How does a nanobody hold on to a helical surface where a few leucines lie among charged and polar side chains? The leucines offer hydrophobic contact, but their neighbors are well solvated and costly to bury without a partner. This is the problem posed by a site on tryptophan synthase from Hippea.

Target sequence: MCRIGIYLVCNYPNRDRFLDAVEMCNRYGIDFLEIGLPFSDPTADGDVIEKVSTETLKRYSMSDFLDSTRLTRQLFKGKLYIMTYANIVFSYGIDKFACDLGFIDGLILADVPYREANRFKKPLSKKGIGFVHFATPESRQKELERLKKDANDFIYFVSIRGTTGGRFHLDDETKEKLAYLKGAKHGVILGFGIRNRSDIEKACRYADGVVIGTAAVEAVNGNFEAFLLSLKG

Starting nanobody (VHH): QVQLVESGGGLVQAGGSLRLSCTASGRTFGIKVMAWFRQAPGKEREFLATVRVEDGDTYYMDSVKGRFTISRDKGKNTVYLQMDSLKPEDTAVYYCTAVRIGGGKTLYWGQGTQVTVSS

In silico complex, binder last:
Amino acid sequence: MCRIGIYLVCNYPNRDRFLDAVEMCNRYGIDFLEIGLPFSDPTADGDVIEKVSTETLKRYSMSDFLDSTRLTRQLFKGKLYIMTYANIVFSYGIDKFACDLGFIDGLILADVPYREANRFKKPLSKKGIGFVHFATPESRQKELERLKKDANDFIYFVSIRGTTGGRFHLDDETKEKLAYLKGAKHGVILGFGIRNRSDIEKACRYADGVVIGTAAVEAVNGNFEAFLLSLKG
Amino acid sequence: QVQLVESGGGLVQAGGSLRLSCTASGRTFGIKVMAWFRQAPGKEREFLATVRVEDGDTYYMDSVKGRFTISRDKGKNTVYLQMDSLKPEDTAVYYCTAVRIGGGKTLYWGQGTQVTVSS
Repeated sequence: MCRIGIYLVCNYPNRDRFLDAVEMCNRYGIDFLEIGLPFSDPTADGDVIEKVSTETLKRYSMSDFLDSTRLTRQLFKGKLYIMTYANIVFSYGIDKFACDLGFIDGLILADVPYREANRFKKPLSKKGIGFVHFATPESRQKELERLKKDANDFIYFVSIRGTTGGRFHLDDETKEKLAYLKGAKHGVILGFGIRNRSDIEKACRYADGVVIGTAAVEAVNGNFEAFLLSLKG
Repeated sequence: QVQLVESGGGLVQAGGSLRLSCTASGRTFGIKVMAWFRQAPGKEREFLATVRVEDGDTYYMDSVKGRFTISRDKGKNTVYLQMDSLKPEDTAVYYCTAVRIGGGKTLYWGQGTQVTVSS
């Protein structure tokens, strides 16, 4: 019922550990993966993920990341998402990107608002690739109505006013917007503040699933199997 | 550890065919995926095709789809690349890879085998 997703940075901490982590996610029944392609420009990424991305770019090329993504598809049977930025897709060519990565289930572009999404959605849709739209606590009701009507993949609920000090919390405004979105065709996935099973249980009262980001990126450099086990109920 | 040994490379005329093989030895239990890459002089390494060991599911890049066929011999830890309708542009060193789970090191590479397609 409630979907659990894991965010990993492609080839972090190295290709061997990354591929091993992907296969563990498959074995432990993770519902979907988000694979972040490392990127060098200032972004909306948190400090941990930005640091990791910079480190990884010293070792691997874009070609290396795409190769690992192809191997990931063969190791992981759940839904597979790529998370990246608009200029990477533009530099590659939108149609070429959709063609070469036609095996993924969806694309997450961290810097593309709803209004600018159509140029990406059409080429992706031709290859059966979903486009993930964002919602926030600041989203207005009319925006949420449009997302609920137009989304062809899950709605990614994110917040810049997420947890501080590592504690997951949902205010009443956020709960109301999540409750409204929960009826969306492909569901609403909460993408901030989730670190452990207790957080998952709280979030699943209001969302159709969660993505574990920073905590997963930290765990992959240690005992990732124990981390995944700790998430199961 | 896993050792991968490619064979079957050589010189062939355009339009011809070659069959590459790659045999895995050592700690081969836990191999989940086998794949072929190639690298032409002065170019980046190029992914070509994969096969999933569990069920034989395959994936091909468009550049070789329809001309190349990846397959495996389940009993012998061997993967093959049948290359038909070869073009001079297919000239490269061809590398076998394996993804093995459960031993620390995950991605293994062979030494490569040269394929040269003459016009």

The structures and binding effects described here are a prediction model's presumably sensible estimates, and none is measured. Numbering runs sequentially along each chain, not by an antibody scheme. Each mutant is compared with the parent sequence, the best design so far.

At the start, the binder's CDR1 lies against target Q74 and L75, CDR2 meets target Q74, K77 and F103, and CDR3 spans target R15, D16, L19, E23, L71 and L75.

Y59->S ranks better than the starting design. The CDR2 tyrosine rests against target F103, whereas serine only grazes target Q74, so the contacts do not explain the gain. S59 is carried forward.

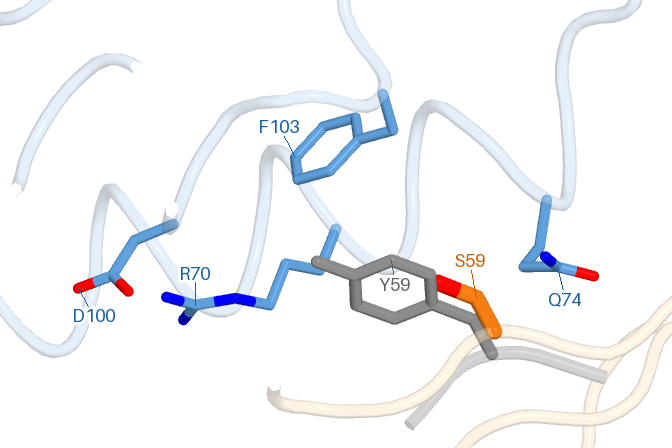
Y59->S, with the old side chain in gray, the new in orange, and target R70, Q74, D100 and F103 in blue. Here and below, any dashes link polar atoms that lie close in one sampled model; the discussion ignores those that don't recur across predictions.

K32->A ranks far lower. The CDR1 lysine leans on target L75, and with alanine the complex is no longer predicted with confidence. Lysine's long hydrocarbon stem may supply packing that a methyl group cannot.

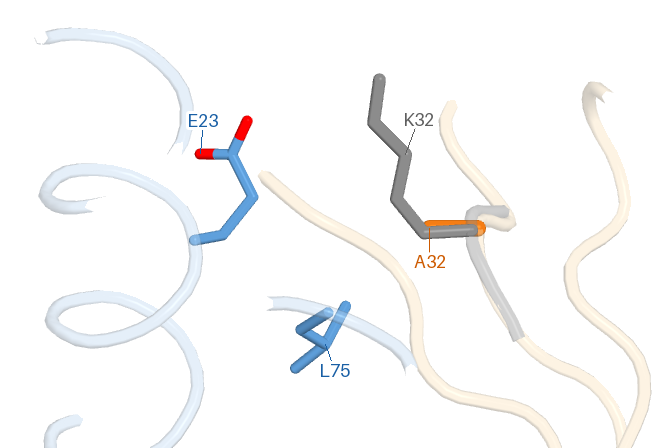
K32->A beside target E23 and L75.

For T106->A, predicted binding is much weaker. This CDR3 threonine touches target D16 and L19 and makes hydrogen bonds with D16 that involve the backbones of both residues. The mutant has no reliable placement, perhaps because the hydroxyl helps fix the loop there.

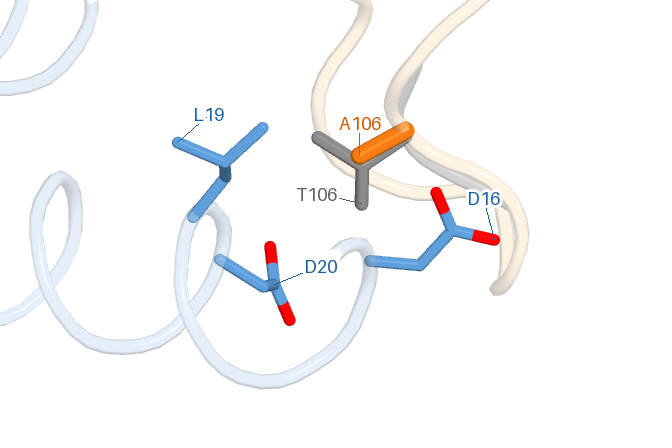
T106->A with target D16, L19 and D20.

K105->Y is strongly disfavored by the calculation. The CDR3 lysine merely brushes target D16, yet the mutant's binding mode is uncertain. Direct contacts explain little, though a positive charge may suit this acidic neighborhood better than a bulky ring.

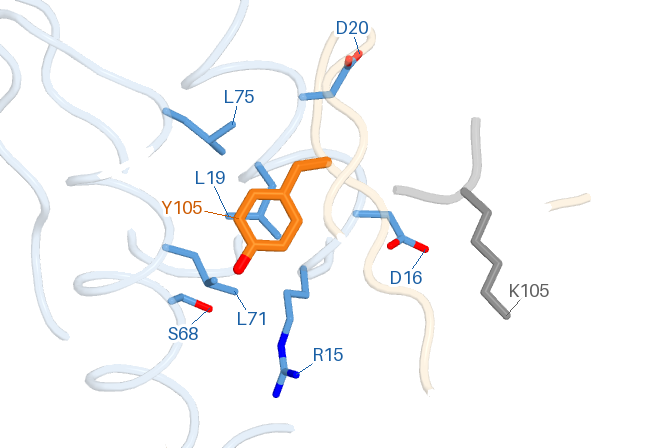
K105->Y laid onto the parent's pose, near target R15, D16, L19 and D20.

T50->Q/I101->W ranks far worse. In the parent sequence, CDR2's T50 hydrogen-bonds to target Q74 and CDR3's I101 sits against target E23. The mutant yields no trustworthy complex. Both side chains grow, so crowding is plausible, but neither can be singled out.

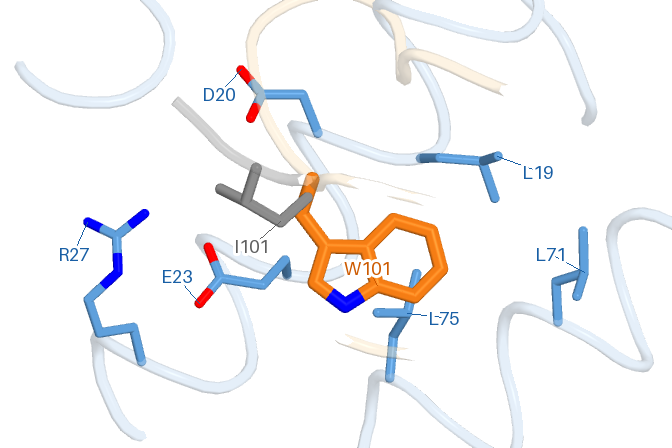
I101->W laid onto the parent's pose, near target L19, D20, E23 and R27.

D57->R/I101->V gives stronger predicted binding. In CDR2, D57 hardly reaches target Q74, while R57 hydrogen-bonds to it through its own backbone. The smaller V101 keeps the contact with target E23. The gain could come from either substitution, and it survives binder D62 settling near the similarly charged target D100. Both join the parent sequence.

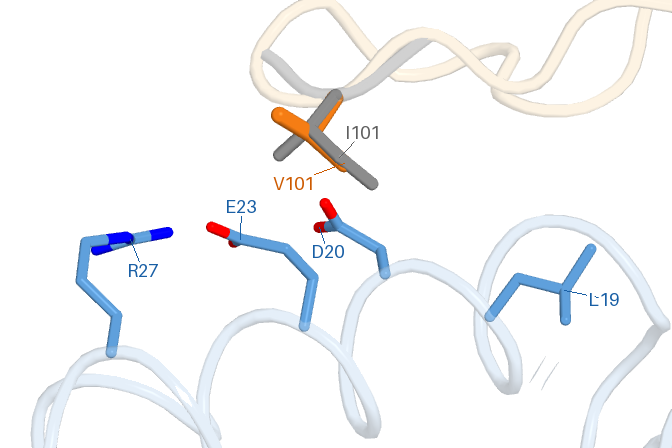
I101->V with target L19, D20, E23 and R27.

T106->Y is far inferior by the score. Threonine is hydrogen-bonded to target D16, but the tyrosine mutant cannot be placed with confidence. Tyrosine keeps a hydroxyl, though at the end of a large ring, probably too far out to do the same job.

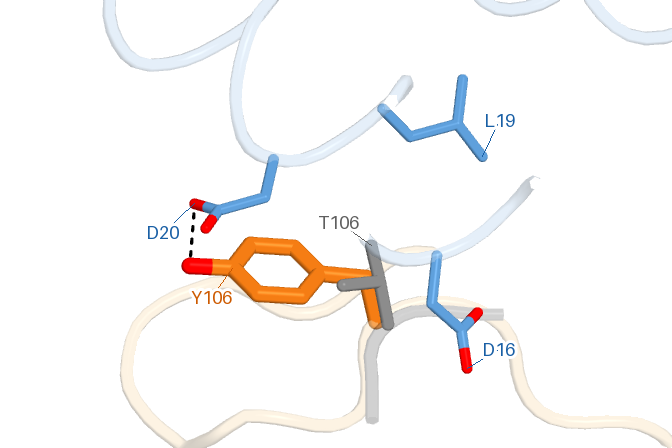
T106->Y with target D16, L19 and D20.

V33->L/R57->Y ranks lower. Leucine in CDR1 adds target L71 to valine's contacts with Q74 and L75, while Y57 lies on target Q74 without the backbone hydrogen bond. Binder K32 shifts from target L75 to E23, and framework R45 pairs with target D64 but also nears the positive target R15. The new contacts apparently do not repay these disturbances, and the cost cannot be assigned to one substitution.

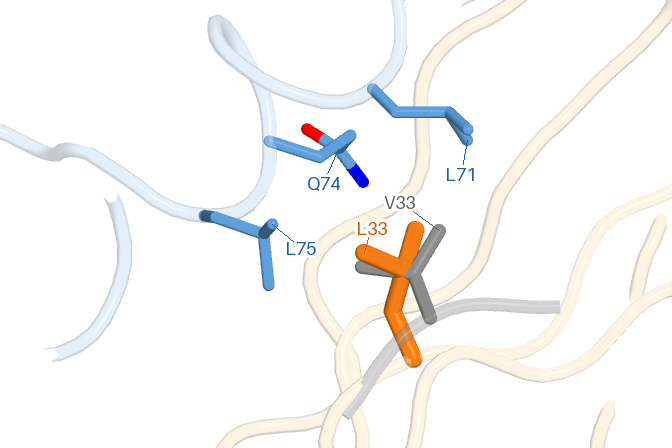
V33->L against target L71, Q74 and L75.

With T106->K, predicted binding is much weaker. Lysine gains a salt bridge to target D20 but gives up the hydrogen bonds with target D16, and binder K32 leaves target L75. A flexible ion pair seems a poor replacement for short-range bonds that locate the backbone.

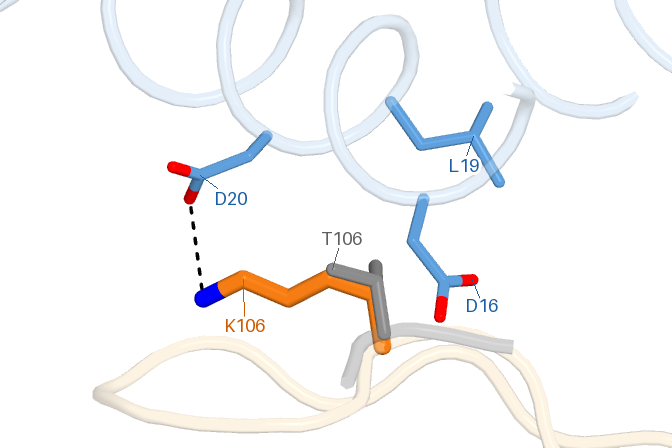
T106->K with target D16, L19 and D20.

The calculation strongly disfavors V51->T/R52->E. In CDR2, position 51 scarcely meets the target either way. R52, however, hydrogen-bonds to the backbone of target Q74 and lies along Q74 and K77, whereas glutamate only skims Q74. Binder D55 replaces E54 as the salt-bridge partner of target K77, and framework M61 loses target R70. New contacts from binder R57 and L107 do not compensate. Losing the arginine is the likelier cause, since glutamate cannot donate that bond, but it is not tested alone.

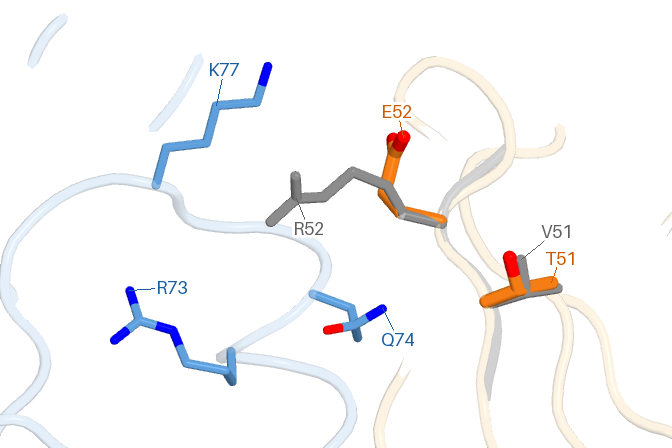
V51->T/R52->E with target R73, Q74 and K77.

S59->L ranks higher. Serine has no lasting contact, while leucine nestles against target R73, Q74 and F103, and binder R57 now also rests on R73. A branched aliphatic group plausibly suits a patch formed by an aromatic ring and the carbon stems of polar residues. L59 enters the parent sequence.

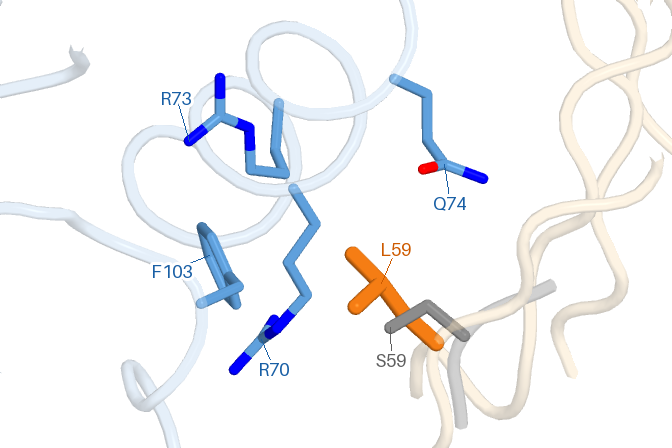
S59->L among target R70, R73, Q74 and F103.

T106->S leaves the ranking essentially unchanged. Serine keeps the hydrogen bonds with target D16 and lets go of target L19, which binder V99 picks up. Given the alanine, tyrosine and lysine results, a small hydroxyl-bearing side chain appears to be what matters. The parent sequence keeps T106.

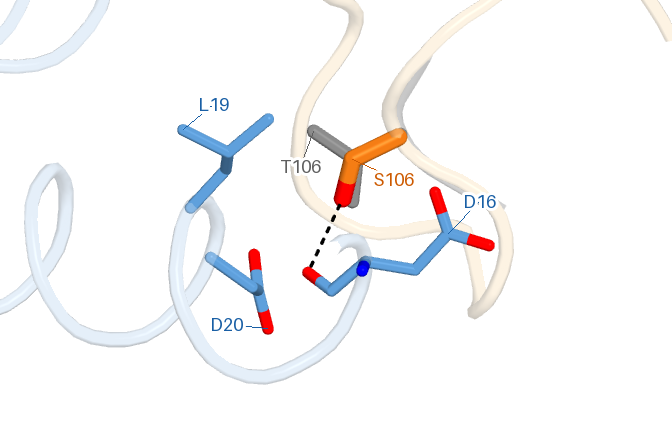
T106->S with target D16, L19 and D20.

V99->M ranks worse. In CDR3, methionine retains valine's contacts with target L71 and L75 and adds L19, so the contacts alone do not explain the drop. Immobilizing a longer, more flexible chain may cost more than the added packing returns.

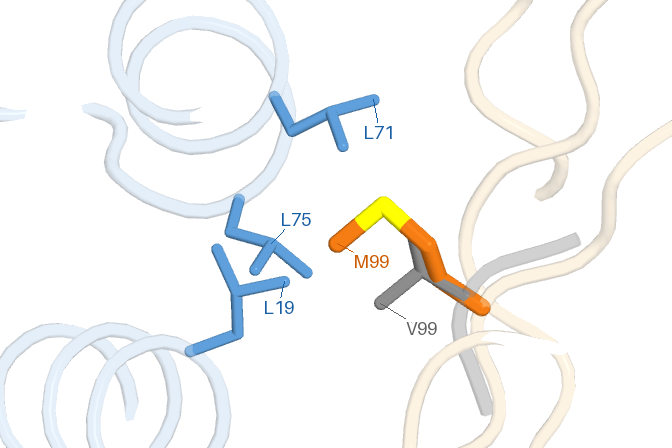
V99->M among target L19, L71 and L75.

Predicted binding is about the same with T58->S. Both CDR2 residues only graze target Q74, and binder R57 loses its contact with target R73 at no evident cost. The substitution is not kept.

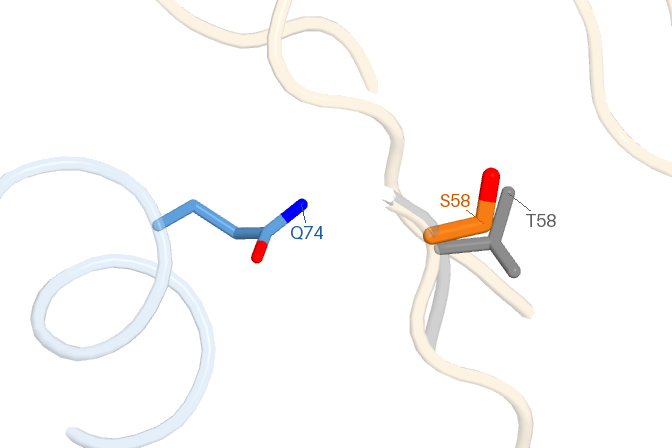
T58->S near target Q74.

L59->Y/T106->S ranks about level with the parent sequence. Tyrosine keeps only target F103 of leucine's partners, and binder R57 comes off target R73. S106 again preserves the bonds to target D16 while binder V99 takes over target L19. The tie is surprising, since serine outranks tyrosine at 59 earlier and leucine then outranks serine. The effect of position 59 may depend on the surrounding substitutions. Neither change is adopted.

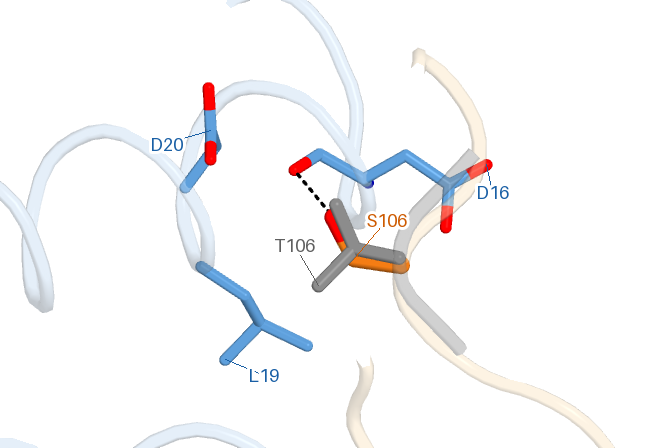
The T106->S substitution of the double mutant, with target D16, L19 and D20.

The best design overall is D57->R/Y59->L/I101->V. It ranks far above the start, and its interface is predicted with confidence.

Final sequence: QVQLVESGGGLVQAGGSLRLSCTASGRTFGIKVMAWFRQAPGKEREFLATVRVEDGRTLYMDSVKGRFTISRDKGKNTVYLQMDSLKPEDTAVYYCTAVRVGGGKTLYWGQGTQVTVSS

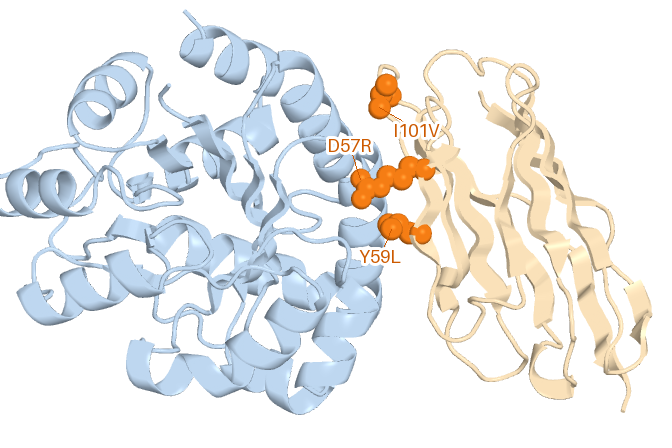
The final complex, with the target in pale blue, the binder in pale orange, and side chains that differ from the start as orange spheres.

The predictions favor a binder that combines hydrogen bonds at target D16 and Q74 with compact packing over the leucines. In CDR3, that means threonine or serine at 106, which together with the L107 backbone holds target D16, and valine at 99 over target L71 and L75. They also favor keeping binder K105, and K32 against target L75. In CDR2, the preferred arrangement has R52 bonded to the backbone of target Q74, E54 paired with target K77, and leucine at 59 by target F103, although tyrosine does about as well alongside S106. Binder R57 and V101 are supported only as a pair.

The calculation disfavors alanine at 32 or 106, long or aromatic side chains at 106, tyrosine at 105 and probably an acid at 52. Extra bulk around the target's leucines also merits caution, since the mutants bearing L33 or M99 reach more of them and still rank lower.